# Mutating a nanobody against the hecd-1 MIB/HERC2 domain

The target was the MIB/HERC2 domain of the *Caenorhabditis elegans* E3 ubiquitin-protein ligase hecd-1.

Target sequence: RSRGSYKISESKSKVVRGKDWRWEDQDGGEGKFGRITSPPESGWVDVTWDNGNANSYRFGANGNFDIERVTST

Starting nanobody, numbered sequentially along the chain: QVQLQESGGGLVQPGGSLRLSCAASGFTVSDDPMSWVRQAPGEGREWVSSINWHGGRTYYADSVKGRFTIARDNVKNTLYLLMDSLKSDDTAVYYCARQDVSDDRPYISWGQGTQVTVSS

The predicted pose of the binder on its target:
């Protein structure tokens, strides 16, 4: 079963580690990019990082942000 | 108090199969993101697979896609890594890891690891 065809409703949102990041170097280091790969669930989203790692991170849960969206503006 | 204990490692020939277990206590395995990470001798840690909490979405490193399956058993409170078609490059200590959704420390909990050795 392939995971590369997963449906992504918040898809293609580019992210970096956010103000509450506490997950070591899962992202590959500060300033490294990833993409949201799931809809939010209870203030958490899945992210696949450019280094290939994937995990779940807070995006609003209890007011915490492990990730922040990268805006083009 | 959170504890993770891996088991199921061993010596296996190329093409063989193993099932790793990660017995958890102090939390419910479906309530937190869980992952498997491996470390070969003289190398850094390499992420292998993740399963998100309630939804059960799974993710795999390219090096193991199609060969490994992450799963959990909520009755036994145990995380599994089913490894098929093993190759010598899969030789490593395998750790399970938990990302704490609560504010309790530590934020990432690790097991002690189980050795997998793939050699002819």
């Amino acid at each position: 079963r392939s995971r590369g065809s997963y449906k992504i409703s918040e898809s293609k949102s580019k992210v970096v580690r956010g103000k509450d990041w506490r997950w070591e170097d899962q992202d590959g280091g500060e300033g490294k990019f990833g993409r949201i790969t799931s809809p939010p669930e209870s203030g958490w989203v899945d992210v696949t990082w450019d280094n290939g790692n994937a995990n779940s991170y807070r995006f609003g849960a209890n007011g915490n942000f492990d990730i922040e969206r990268v805006t083009s503006t | 108090q959170v504890q993770l204990q891996e088991s199921g490692g061993g010596l296996v020939q190329p093409g063989g199969s193993l099932r790793l277990s990660c017995a958890a206590s102090g939390f419910t395995v479906s309530d937190d993101p869980m992952s498997w990470v491996r470390q070969a001798p003289g190398e850094g840690r390499e992420w292998v697979s993740s399963i998100n909490w309630h939804g059960g979405r799974t993710y795999y490193a390219d090096s193991v896609k199609g060969r490994f399956t992450i799963a959990r058993d909520n009755v036994k409170n145990t995380l599994y890594l089913l490894m098929d078609s093993l190759k010598s490059d899969d030789t490593a200590v395998y750790y399970c890891a938990r990302q704490d959704v609560s504010d309790d420390r530590p934020y990432i909990s690790w097991g002690q690891g189980t050795q997998v050795t793939v050699s002819s």

All structures and binding outcomes here were computed predictions, and none was measured experimentally.

## 1. R57→Y + T58→D

R57→Y + T58→D was a large loss for predicted binding. In the binder's CDR2, R57 had rested against target S38 and formed a salt bridge with target E41, while T58 had no stable contact. The mutant could not be placed reliably on the target. Trading positive charge for negative near an acidic surface may have hurt, but neither mutation was tested alone.

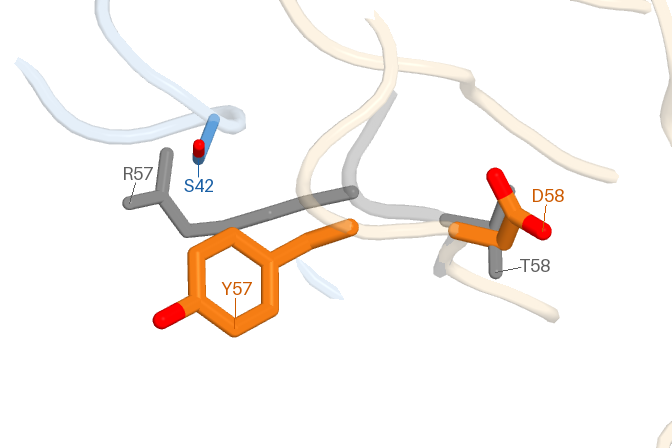
R57→Y + T58→D near target S42, with the old binder overlaid on the new pose, old side chains gray, new ones orange and target residues blue. Each close-up shows one of several predicted models, with close polar atoms joined by dashes; the text counts only contacts that most of the models share.

## 2. H54→F + Y107→S

H54→F + Y107→S was a predicted improvement on the starting design, and both mutations were carried forward. In CDR2, H54 had lacked a steady partner, whereas phenylalanine lay against target E41. In CDR3, Y107 had leaned on target R22, while serine only grazed target R22 and W23.

Binder P106 now met those two residues and binder V101 reached target R58, although the backbones of binder D100 and S102 lost their hydrogen bonds to target R22. The new ring, a resettled CDR3 or both could explain the gain.

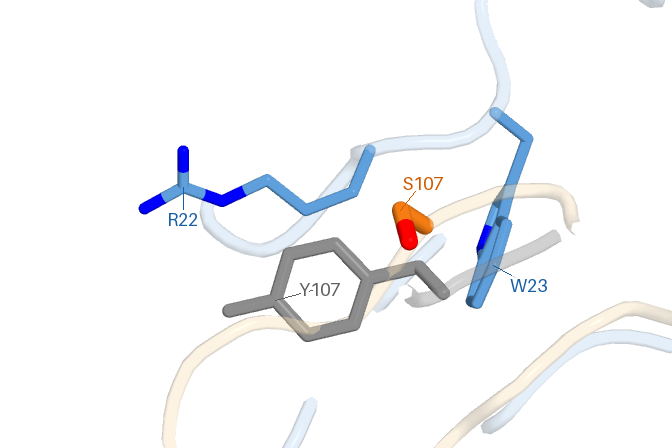
Y107→S beside target R22 and W23.

## 3. D103→S

Under D103→S, modelled binding was better, making this the best design so far. Neither side chain at this CDR3 position held a steady contact, and binder Q99 lost its packing against target N55, so the contacts did not explain the gain.

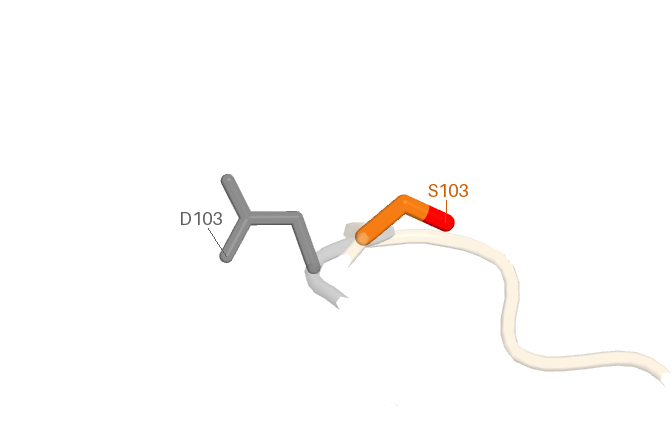
D103→S, with no target residue close enough to draw.

## 4. R105→D

The binder was changed by R105→D, with essentially no net effect on predicted binding. Arginine at this CDR3 position had no stable partner, while aspartate formed a salt bridge with target R22. Among other shifts, binder R45 gained a bridge to target D25 and binder R57 lost one to target D46. Exposed charge pairs often barely repay the cost of shedding water, which may have applied here. R105 was retained.

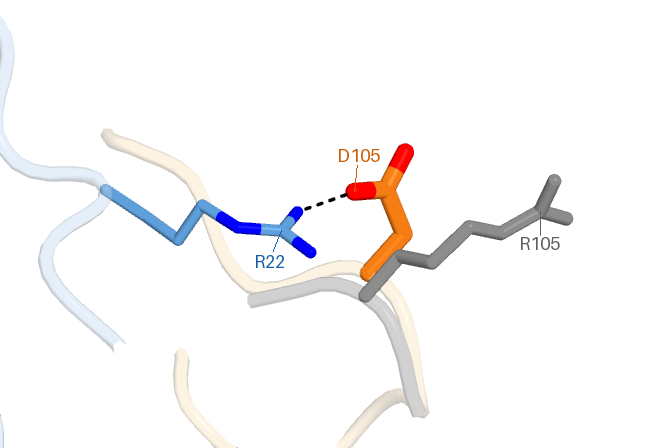
R105→D beside target R22.

## 5. V101→I

With V101→I, the prediction was that binding would probably be worse, so valine stayed. Both side chains reached from CDR3 to target W23, W44 and R58. Elsewhere, some packing was gained and binder R57 lost its bridge to target D46. Isoleucine found no new partner, suggesting that valine already filled this space adequately.

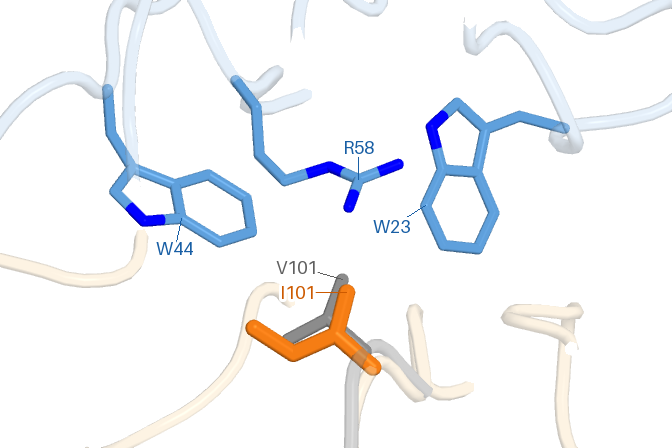
V101→I among target W23, W44 and R58.

## 6. F54→K + S103→D

F54→K + S103→D was a heavy loss for computed binding and was discarded. Lysine gave up phenylalanine's contact with target E41 and formed no steady salt bridge, despite its complementary charge. Aspartate only brushed target N62.

New hydrogen bonds appeared elsewhere, but binder P33 and V101 lost their packing against target W44 and W23, respectively, and binder Q99 lost its hydrogen bond to target Q26. Because S103→D reversed an earlier improvement, lysine could not take all the blame.

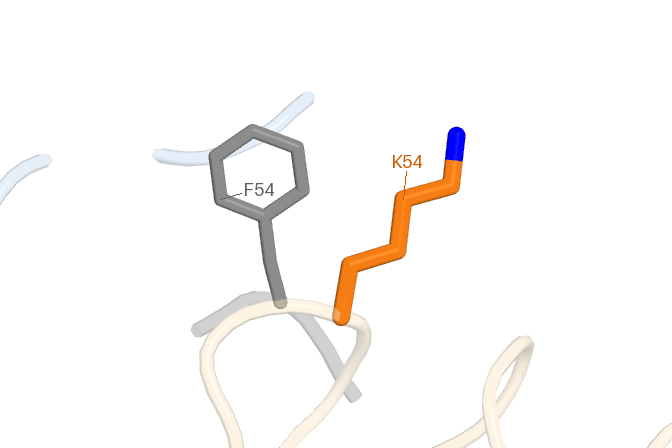
F54→K, with the old binder overlaid on the new pose and no target residue close enough to draw.

## 7. N52→A

N52→A brought about the same predicted binding as the best design so far and was not adopted. In CDR2, asparagine had touched and hydrogen-bonded to target D46, whereas alanine scarcely reached target D46 and S56. New hydrogen bonds from the backbones of binder W53 and P106, to target S56 and R22 respectively, may have compensated.

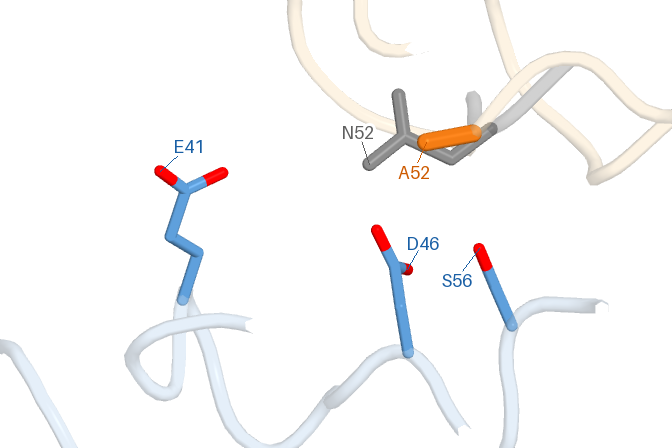
N52→A near target E41, D46 and S56.

## 8. W53→I + Q99→L

Under W53→I + Q99→L, modelled binding was essentially unaffected, and neither mutation was kept. In CDR2, isoleucine preserved tryptophan's contact with target W44 but exchanged target S42 for S56, where it added a backbone hydrogen bond.

In CDR3, Q99 had hydrogen-bonded to target Q26, N55 and the S56 backbone. Leucine gave up those bonds, stayed against target W23 and added target Y57. The new contacts may have offset the lost polar network.

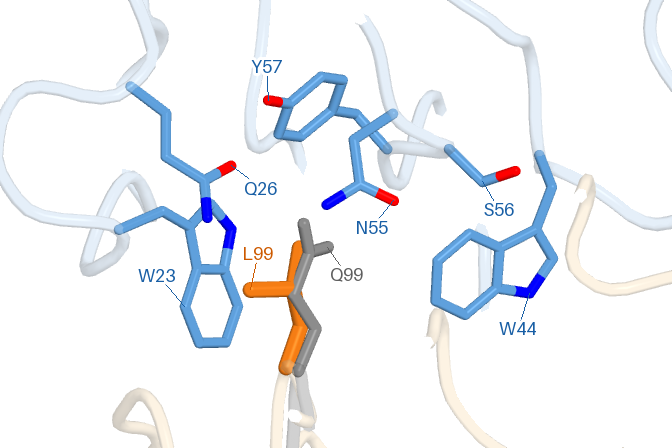
Q99→L among target W23, Q26, W44, N55, S56 and Y57.

## 9. S50→L + W53→L

The binder was changed by S50→L + W53→L, and enhanced binding was predicted. Both CDR2 mutations were carried forward. S50 had touched target N55 and hydrogen-bonded to the backbone of target A54, while leucine nestled against both residues. L53 kept the contact with target W44 but lost target S42, and binder Q99 regained its packing against target N55. Fuller nonpolar packing plausibly outweighed the lost hydrogen bond, though neither leucine was tested separately.

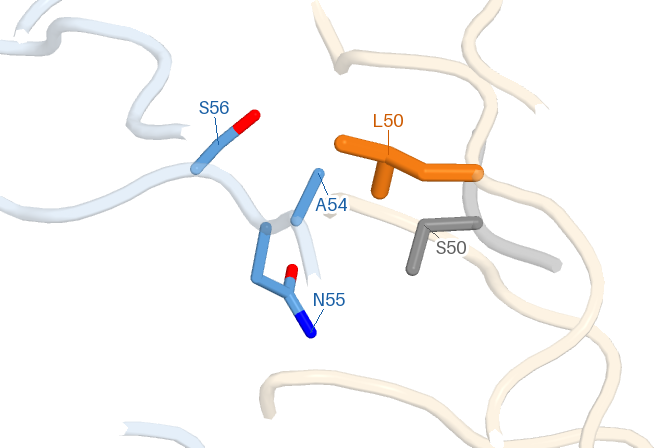
S50→L beside target A54, N55 and S56.

## 10. P33→R + L53→W

With P33→R + L53→W, the binder was expected to bind far worse, and the pair was dropped. P33 in CDR1 had sat against target W44 and S56, with L53 also meeting W44. No dependable binding arrangement emerged for the mutant. Earlier designs had accommodated W53, so suspicion fell on the long, charged arginine replacing compact proline, although W53 might also have conflicted with binder L50.

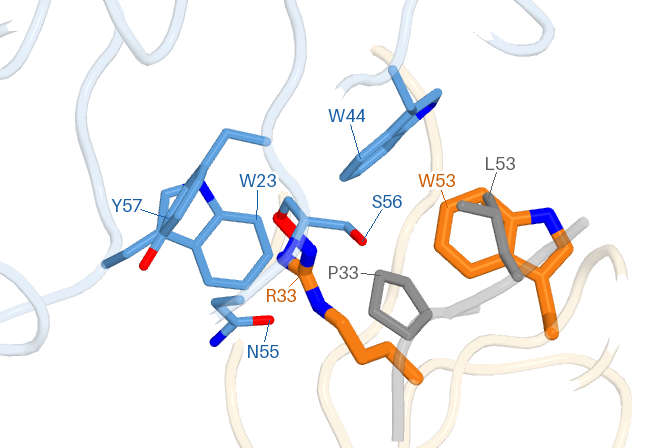
P33→R + L53→W near target W23, W44, N55, S56 and Y57.

## 11. Q99→L

Q99→L alone was a large loss for predicted binding, so glutamine stayed. It had lain against target W23 and N55 while hydrogen-bonding to target Q26, N55 and the S56 backbone. Leucine's side chain could form no such bonds, and the mutant's placement became uncertain.

The same mutation had been tolerated in mutant 8, where the binder carried S50 and I53. Its cost therefore appeared to depend on the accompanying CDR2 residues.

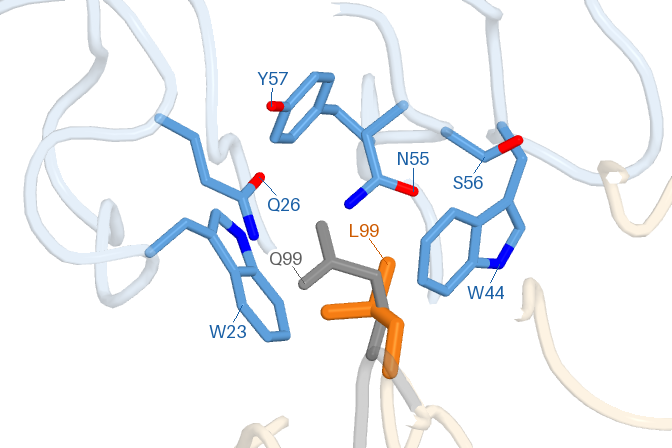
Q99→L with target W23, Q26, W44, N55, S56 and Y57.

## 12. L53→P + F54→H

L53→P + F54→H was a steep predicted regression from the best design so far and was set aside. Proline lost leucine's contact with target W44 and only skimmed target S56. F54 had by now covered target E41, S42 and W44, whereas histidine held none of them steadily. Uncovering this patch probably hurt, and proline may also have constrained the loop unfavorably.

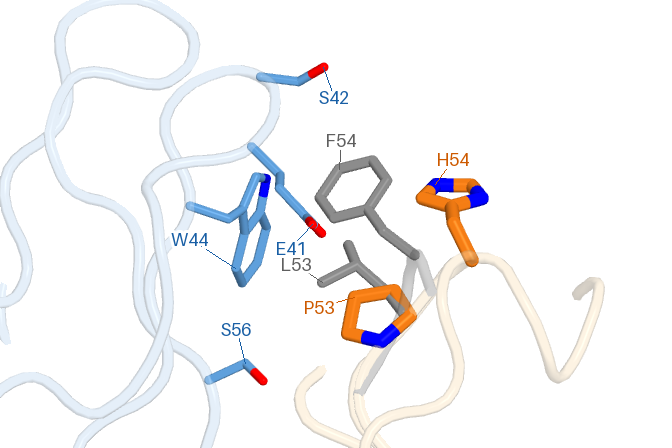
L53→P + F54→H near target E41, S42, W44 and S56.

## 13. D100→L + I108→V

Under D100→L + I108→V, computed binding was far worse, and both CDR3 mutations were rejected. Position 100 hardly reached target W23 with either side chain. I108 had spanned target W23, E24 and Q26, but the shorter valine kept only W23. Binder Q99 also lost its hydrogen bond to target Q26, and binder P33 parted from target W44, suggesting a disturbance beyond the mutated positions.

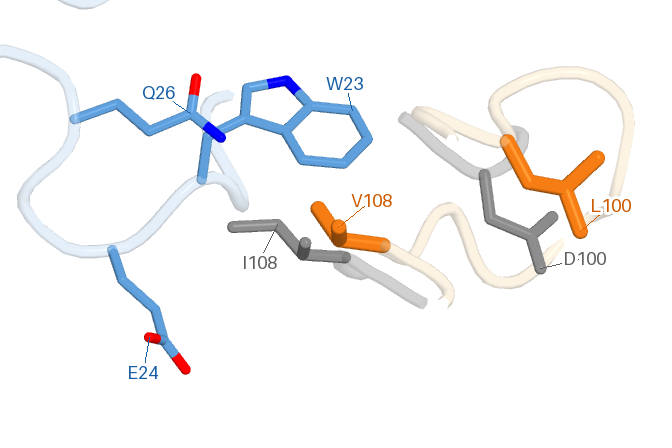
D100→L + I108→V near target W23, E24 and Q26.

## 14. F54→R + I108→V

The binder was changed by F54→R + I108→V, and predicted binding was impaired, so neither was kept. Arginine lost phenylalanine's contacts with target E41, S42 and W44. Valine held target W23 and E24 but again missed Q26. Binder R57 gained a salt bridge to target E41, apparently too little to replace the lost packing.

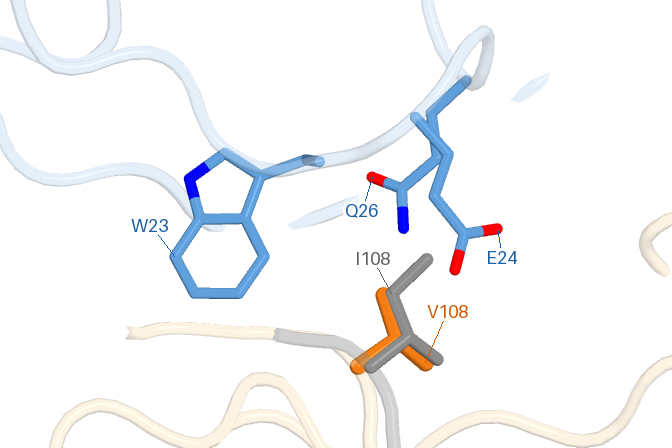
I108→V beside target W23, E24 and Q26.

## The best design and what the target favored

Mutant 9 was the best overall, with far better predicted binding than the start. It carried S50→L + W53→L + H54→F + D103→S + Y107→S.

Final sequence: QVQLQESGGGLVQPGGSLRLSCAASGFTVSDDPMSWVRQAPGEGREWVSLINLFGGRTYYADSVKGRFTIARDNVKNTLYLLMDSLKSDDTAVYYCARQDVSSDRPSISWGQGTQVTVSS

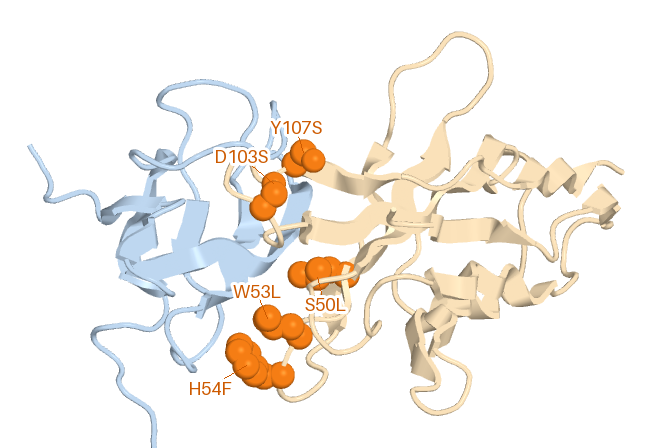
The final complex, with the target pale blue, the binder pale orange and side chains that differ from the start as orange spheres.

The predictions favored nonpolar cover for two target tryptophans: binder P33, L53, F54 and V101 around W44, and binder V101, P106 and I108 around W23. Binder L50 and framework W47 together lined target G52 through N55. Polar anchoring came from binder Q99, bonding to target Q26, N55 and S56, and from binder Y59 and N52 at target D46, although N52 appeared replaceable. Serine was preferred to aspartate at binder position 103, while S107 was supported only as part of a pair.

The predictions argued against charged residues at binder positions 33 and 54, proline at 53, shortening I108 and replacing R57 and T58 with tyrosine and aspartate, though all these warnings came from paired mutations. Single mutations favored keeping glutamine at 99 alongside L50 and L53, and probably valine over isoleucine at 101.